Side-chain choices in a nanobody against an excisionase family protein

An aspartate projects from a helix of the target, an excisionase family DNA-binding protein from Mycobacteriaceae, with a methionine one turn further along. In the starting nanobody design, a valine, a phenylalanine and an arginine all gathered around this acidic side chain. Every structure and outcome described here is a prediction from a structural model, plausible but not verified by experiment.

Target sequence: MANTWLMATEAADHAKVSTWTIREAVKQGELPAYAVGRSGRQYRLRVQDVDDWMMSRAWEPEWARPQNL

Starting nanobody: EVQLVESGGGLVQAGGSLGLSCSASGLTVGSAVNGWYRQAPGKQREFVARIFRSGATAYADTVKGRFTISRDNAKNTVYLQMNSLKPEDTAVYYCSSHVSIDAGYWGQGTLVTVSS

Co-folded model of the target and the binder:
């Protein structure tokens, strides 16, 4: 792995979503972020957490999901 | 065969607490991203809580400060502790485990009813 830490823009590129989508997920507490600097306004994301977040967002319409029998 | 089995649902008075469990077999919860979702009658399923492989957690705004997700890797079980329950928390609660983009699993659901 070349990098384990991502800026919001790099996370967006990695996940193929807008930077706004990444920032909203962090703001809403859906995606872990780690503050840098004293103000805490800058943050980094772990690539593994971005991958986990993407896996948990995997779209599957209700009619396509395996039935629980 | 992968199975997730929720338990712990029931009827509870508003202001009360309830603990849900999700027992997994056929996968290791510590190697998956695990979550809880809920579906109230006539509504779409909504996200409640998630625990990442790193151990970091995330919560829907409507449950922050009241609900806690955790897992016990030795018991291969994911938990949702629900405190300060409200009638609007009434729903069927489902646990999920995702091991890859193409391998996500869901339990059968456990009903939580919160009476006023």
């Amino acid at each position: 792995m070349a990098n384990t830490w991502l800026m919001a823009t790099e996370a967006a590129d990695h996940a193929k979503v807008s930077t706004w989508t990444i920032r909203e997920a962090v703001k809403q507490g859906e995606l872990p972020a780690y503050a840098v600097g004293r103000s805490g306004r800058q943050y980094r994301l772990r690539v593994q957490d971005v991958d986990d977040w993407m896996m948990s967002r995997a779209w599957e319409p209700e009619w396509a999901r395996p039935q629980n029998l | 065969e992968v199975q997730l089995v929720e338990s712990g649902g029931g009827l509870v008075q508003a202001g009360g607490s309830l603990g849900l469990s999700c027992s997994a077999s056929g996968l290791t919860v510590g190697s998956a991203v695990n979550g809880w979702y809920r579906q109230a009658p006539g509504k779409q399923r909504e996200f409640v809580a998630r625990i990442f492989r790193s151990g970091a957690t995330a919560y829907a705004d409507t449950v922050k400060g009241r609900f806690t997700i955790s897992r016990d890797n030795a018991k291969n079980t994911v938990y949702l502790q629900m405190n300060s329950l409200k009638p609007e928390d009434t729903a069927v609660y489902y646990c999920s485990s995702h091991v890859s983009i193409d391998a996500g699993y869901w339990g059968q659901g456990t009903l939580v009813t919160v009476s006023s």

Residues are numbered sequentially along each chain, without an antibody numbering scheme. The binder's CDR2 spanned target Glu30, Pro32 and the helix bearing Asp52, while CDR1 and CDR3 met target Met55. All mutations were in the binder, and each variant was built on and compared with the running best, initially the starting design.

1. R53K+S54T made two conservative changes in CDR2. Binder Arg53 had packed against target Gln48 and Asp52, holding the latter by a salt bridge and a backbone hydrogen bond, while binder Ser54 had hydrogen-bonded to target Asp49. The variant was a poorer predicted binder and could not be placed reliably on the target. Keeping a positive charge and a hydroxyl was apparently not enough.

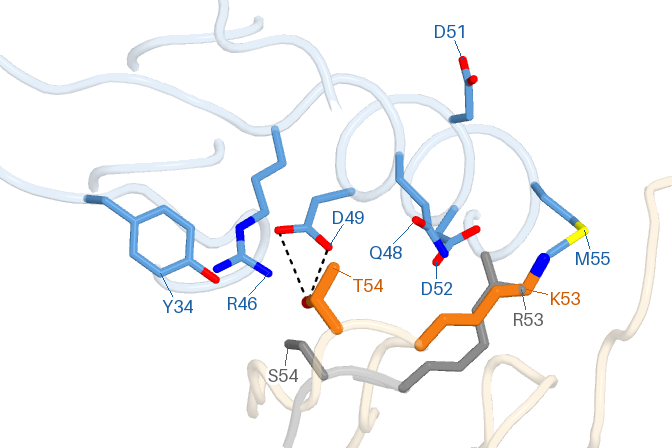
R53K+S54T near target Gln48, Asp49 and Asp52, with old side chains in gray, new ones in orange and target residues in blue. Throughout, dashed lines are the polar contacts of just the one model drawn; the text follows the consensus of the predictions, so the two can differ.

2. In A56P+A58S+H98N+D102Y, the two binder alanines had rested on target Pro32 and Glu30, respectively, and the histidine on target Met55 and Ser56. Binder Asp102 had no steady partner. Together the mutations were predicted to impair binding. No dependable arrangement emerged; proline may have strained CDR2, but its effect was not isolated.

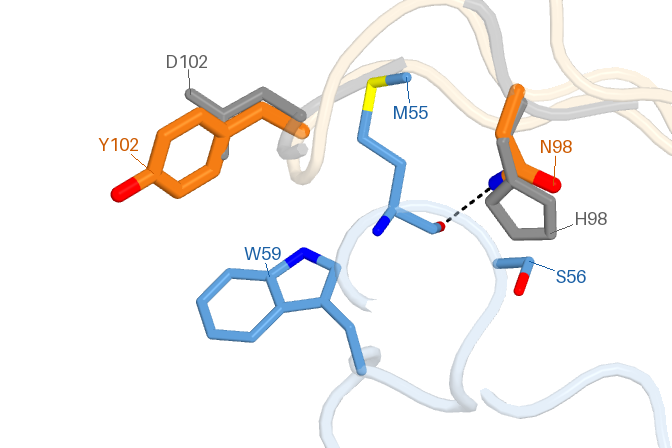
H98N and D102Y beside target Met55, Ser56 and Trp59.

3. F52Y+S54G+A56K+I101S altered binder Phe52, which had nestled among target Pro32, Asp49, Asp52 and Trp53. The other three residues had contacted target Asp49, Pro32 and Met55, in that order. By the model, this variant was far less likely to bind. Its position was uncertain, and putting polar groups at three nonpolar contacts was a plausible cause.

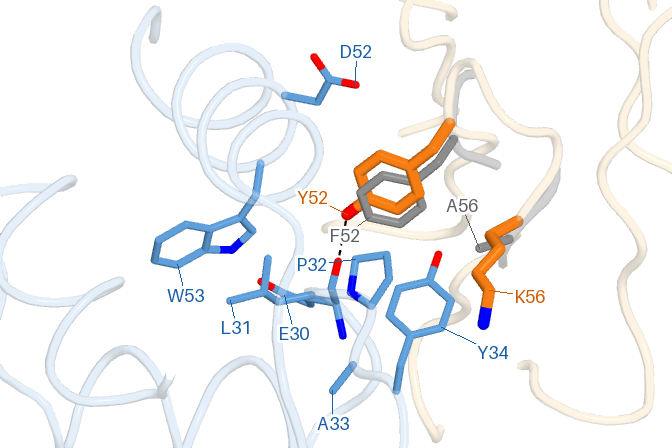
F52Y and A56K with target Pro32, Asp52 and Trp53.

4. S54K alone replaced the binder serine that had hydrogen-bonded to target Asp49. The result was expected to be a weaker binder, and it had no well-defined bound structure. Although lysine might seem a natural partner for aspartate, target Arg46 also lay nearby and may have repelled it.

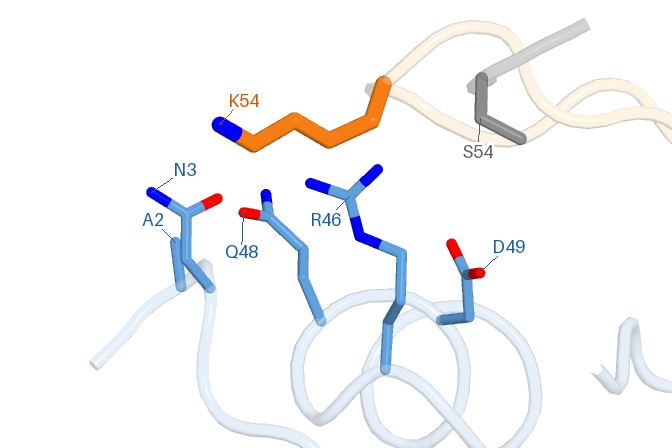
S54K among target Arg46, Gln48 and Asp49.

5. V33I+F52G+R53K+V99T changed all three binder residues around target Asp52. Binder Val33 had also leaned on target Met55, which binder Val99 only grazed. The combination was predicted to impair binding severely, and no convincing complex formed. Losing the phenylalanine ring probably left a cavity, though the other mutations could have shared the blame.

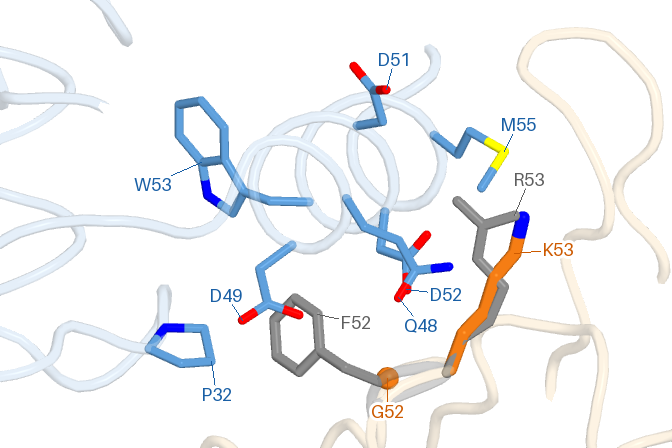
F52G and R53K laid onto the earlier design's pose, near target Pro32, Asp52 and Trp53.

6. S54L+A58S exchanged the serine bonded to target Asp49 and the alanine lying against target Glu30. Predicted binding was essentially unchanged, and neither mutation was kept. Binder Leu54 packed against target Arg46 and Gln48, while binder Ser58 stayed on target Glu30. New packing may have offset the lost hydrogen bond, or that bond may have contributed little.

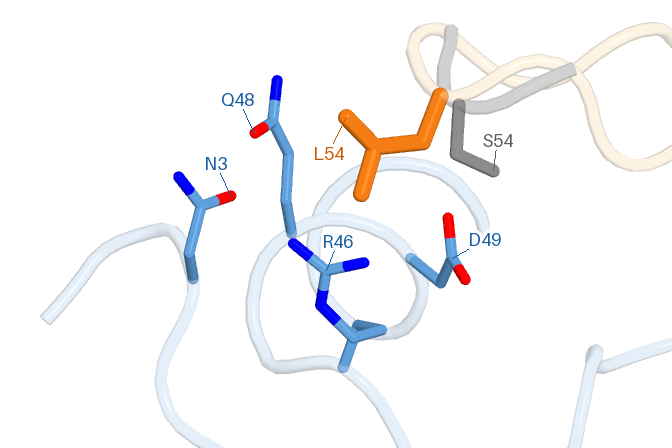
S54L with target Arg46, Gln48 and Asp49.

7. R53Y put an aromatic ring in place of the arginine paired with target Asp52. This was a much poorer predicted binder, with no reliable placement. Tyrosine can donate a hydrogen bond but carries no positive charge, so loss of the salt bridge was a likely cause.

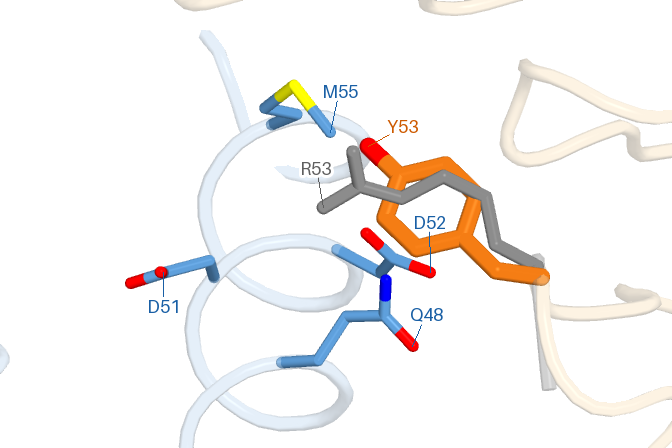
R53Y superimposed on the earlier design's pose, beside target Gln48, Asp51 and Asp52.

8. R53N+H98F replaced the same arginine along with the CDR3 histidine that had covered target Met55 and Ser56. The model made this variant less likely to bind and left its contacts unresolved. A short, neutral asparagine presumably could not stand in for arginine, although the phenylalanine's share was unknown.

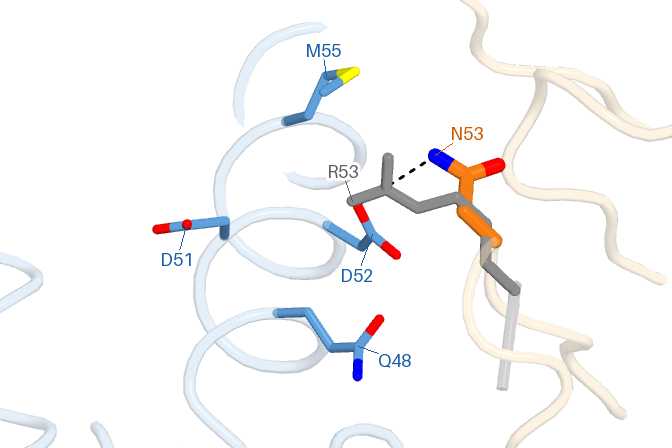
R53N near target Gln48, Asp52 and Met55.

9. S54G+Y59H+H98Y+S100G revisited the serine at target Asp49 and the histidine at target Met55 and Ser56. Binder Tyr59 had only brushed target Gln28 and Gly29, as binder Ser100 had target Met55. A weaker binder was expected. The model settled on no clear complex; two new glycines may have loosened the loops, but no single cause could be assigned.

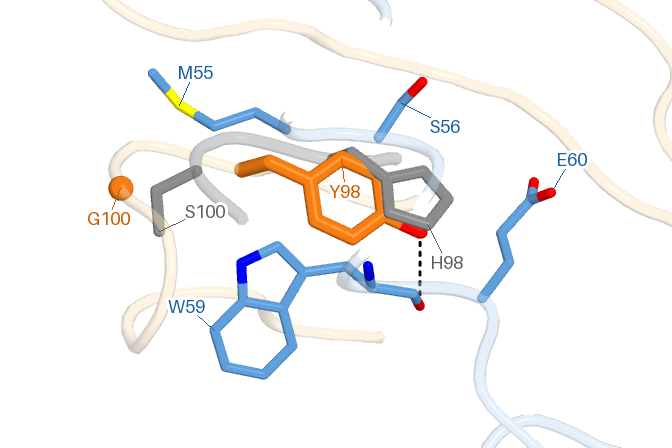
H98Y and S100G alongside target Met55, Ser56 and Trp59.

10. R50N+Y59T+H98A+I101L replaced binder Arg50, which had hydrogen-bonded to target Ser56 and the backbone of target Glu30. The tyrosine had skimmed target Gln28 and Gly29, and the histidine and isoleucine had both lain on target Met55. The set was predicted to improve binding and became the running best. Binder Thr59 formed a backbone-to-backbone hydrogen bond with target Gly29, binder Ala98 and Leu101 retained contact with target Met55, and binder Asn50 just reached target Ser56. Three smaller side chains may have allowed a closer approach, though no mutation could be credited individually.

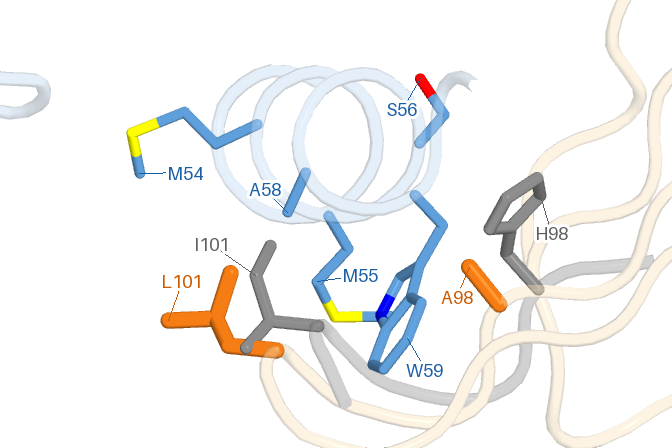
I101L and H98A with target Met54, Met55 and Ser56.

11. A56V enlarged the CDR2 alanine resting on target Pro32. The variant was a better predicted binder and was carried forward. Valine met the same proline, probably covering more of its nonpolar ring. Elsewhere, binder Tyr94 gained contact with target Trp63, and binder Ser54 lost its hydrogen bond to target Asp49, suggesting that this bond was dispensable.

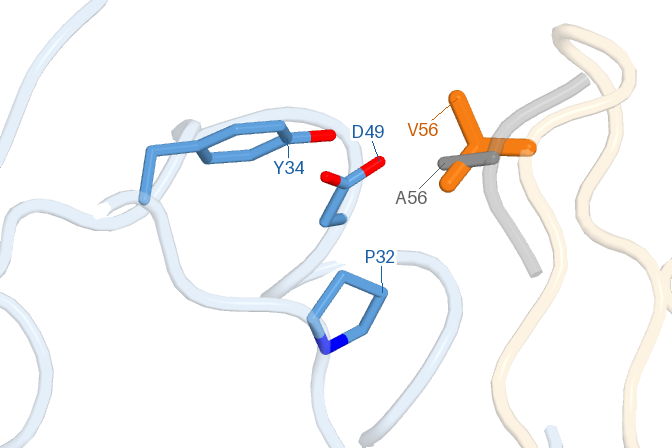
A56V beside target Pro32, Tyr34 and Asp49.

12. N50Q+F52W+A98L+V99F enlarged four side chains. In the running best, binder Asn50 hydrogen-bonded to target Ser56, and binder Phe52 sat between target Pro32 and the helix. Binder Ala98 and, marginally, Val99 touched target Met55. The variant was expected to be a far weaker binder and found no trustworthy fit. The added bulk probably exceeded the space available.

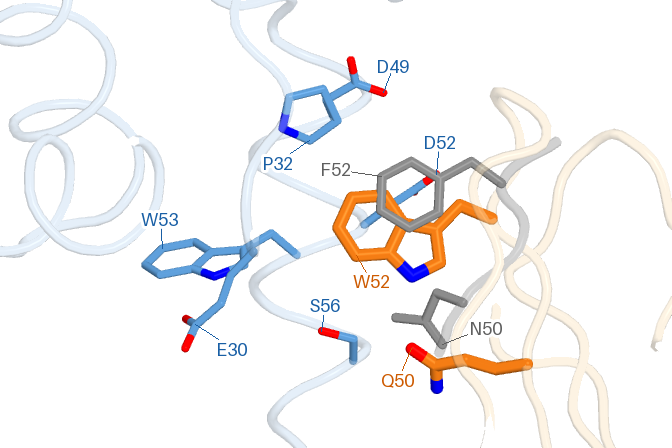
F52W and N50Q near target Pro32, Trp53 and Ser56.

13. G104A added a methyl group to a CDR3 glycine in glancing contact with target Trp59. The variant was about as likely to bind, by the model, and the running best stood. Binder Ala104 packed against that tryptophan, but binder Ser100 lost a backbone hydrogen bond to it, so gain and loss may have cancelled.

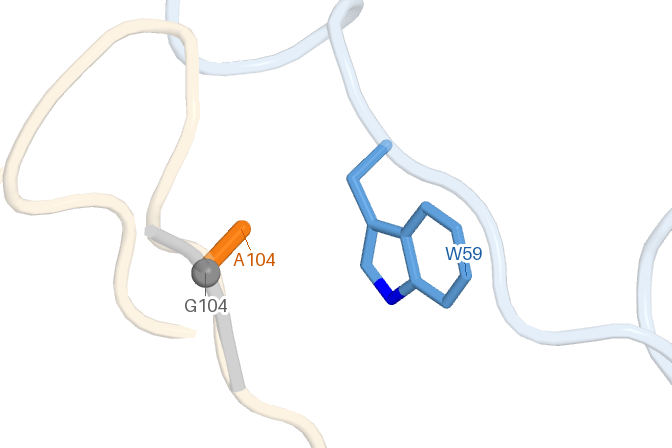
G104A next to target Trp59.

14. V33E+R53N+A58Q+A98L replaced the valine and arginine that both now touched target Asp52 and Met55. Binder Ala58 had lain against target Glu30 and Pro32, and binder Ala98 against target Met55. These mutations were predicted to impair binding greatly, leaving no credible bound arrangement. Adding a negative charge near target Asp52 while removing a positive one may have turned attraction into repulsion.

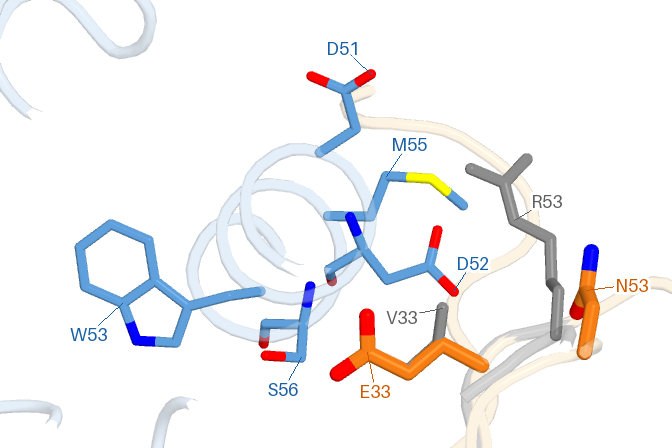
R53N and V33E overlaid on the earlier design's pose, with target Asp51, Asp52 and Met55.

15. V33L lengthened the CDR1 side chain seated on target Asp52 and Met55 by one carbon. It gave a much poorer predicted binder, whose contacts could not be established. Because leucine is also hydrophobic, the result pointed to a tight limit on size or shape.

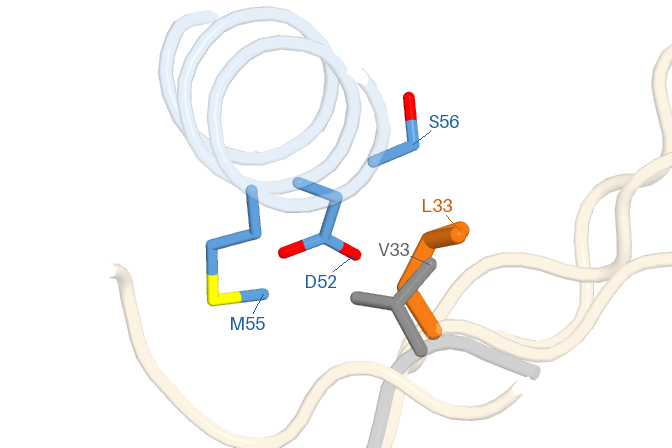
V33L with target Asp52, Met55 and Ser56.

16. V33S substituted a small, polar residue for the same valine at target Asp52 and Met55. This variant too was far less likely to bind, by the model, and lacked a definite position. Serine presumably offered too little nonpolar surface. Together with the leucine result, this suggested that the site suited both the shape and the hydrophobicity of valine.

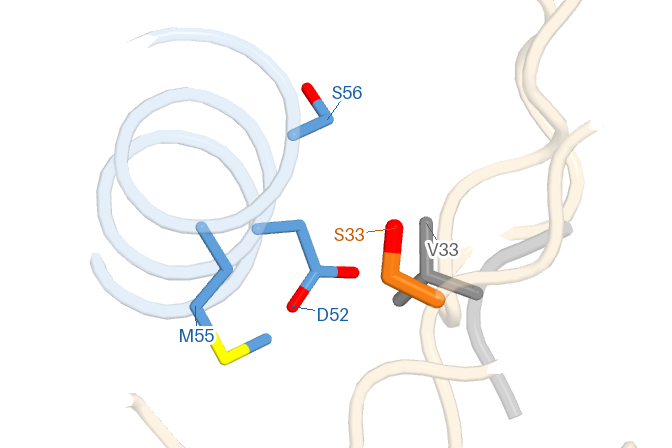
V33S with target Asp52, Met55 and Ser56.

17. T57L+G104V changed two binder residues on the fringe of the interface, which had lightly touched target Pro32 and Trp59, respectively. The variant was expected to be a stronger binder and became the running best. Binder Leu57 remained marginal, whereas binder Val104 packed against target Arg57. The nanobody shifted, and its framework Tyr37 gained packing on target Arg57 and hydrogen bonds to the backbone of target Arg57 and Ala58. These contacts probably outweighed those the framework lost at target Trp63 and Ala64, although the two mutations were not tested separately.

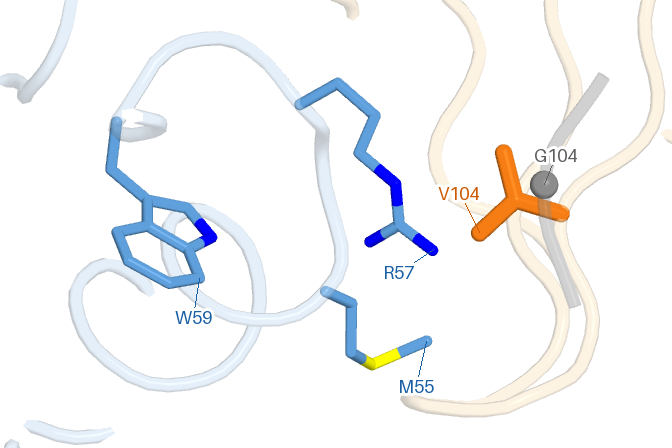
G104V among target Met55, Arg57 and Trp59.

18. V33Y+R53H introduced rings at two binder positions that had packed against target Asp52 and Met55. The pair was predicted to impair binding sharply, and the model found no secure placement. Crowding by tyrosine and loss of the salt bridge to a mostly neutral histidine would both agree with the earlier single mutations.

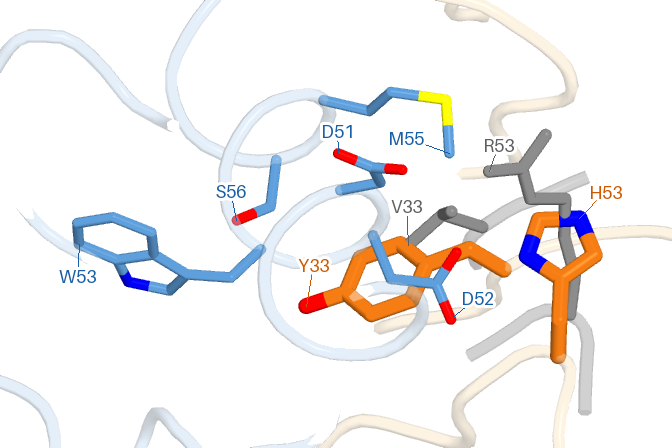
R53H and V33Y near target Asp52, Trp53 and Met55.

19. R53N, this time alone, replaced the arginine that had formed a salt bridge with target Asp52 and leaned on target Met55. The variant was a far poorer predicted binder. Binder Asn53 still packed against target Asp52 and hydrogen-bonded to it through both backbone and side chain, but the salt bridge and methionine contact were gone. The nanobody also moved: its Tyr37 traded bonds to the backbone of target Arg57 and Ala58 for one to target Ser56, and its Trp106 met target Trp59. Neutral hydrogen bonds seemed unable to replace the charge and reach of arginine.

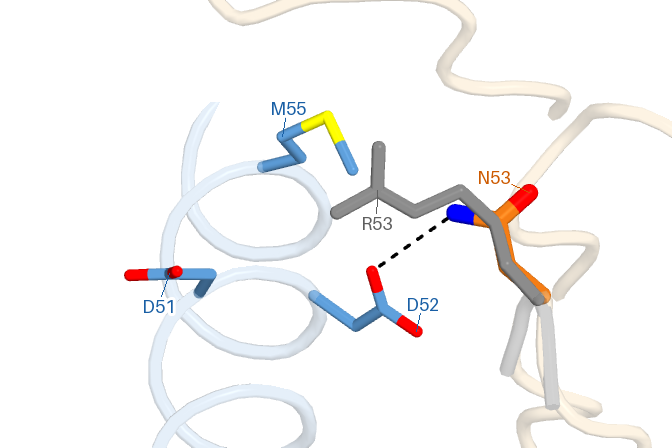
R53N beside target Asp51, Asp52 and Met55.

The best design overall was variant 17, a far better predicted binder than the start, with a confidently modelled interface. It carried R50N+A56V+T57L+Y59T+H98A+I101L+G104V, accumulated from variants 10, 11 and 17.

Final nanobody: EVQLVESGGGLVQAGGSLGLSCSASGLTVGSAVNGWYRQAPGKQREFVANIFRSGVLATADTVKGRFTISRDNAKNTVYLQMNSLKPEDTAVYYCSSAVSLDAVYWGQGTLVTVSS

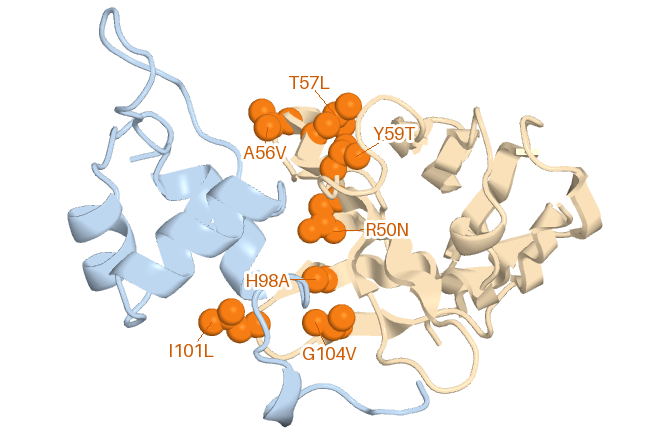
The whole final complex, with the target in pale blue, the binder in pale orange and side chains that differ from the start as orange spheres.

The predictions favored a binder built around target Asp52 and Met55. Single mutations gave the clearest support to arginine at binder position 53, for its salt bridge and reach, and to valine at 33, for its compact nonpolar fit. Binder Phe52 also appeared worth keeping, although it was only ever changed in combination. Valine was preferred to alanine at binder position 56, against target Pro32.

Around this core, the model favored binder Asn50, Thr59, Ala98 and Leu101 as a group, with a backbone bond to target Gly29 and aliphatic packing on target Met54 and Met55. It likewise favored binder Leu57 and Val104 as a pair, with the valine and framework Tyr37 against target Arg57. The final framework added a salt bridge from binder Arg45 to target Glu60. The predictions argued against neutral residues at binder position 53, larger or polar ones at 33, lysine at 54, and enlarging several central side chains at once.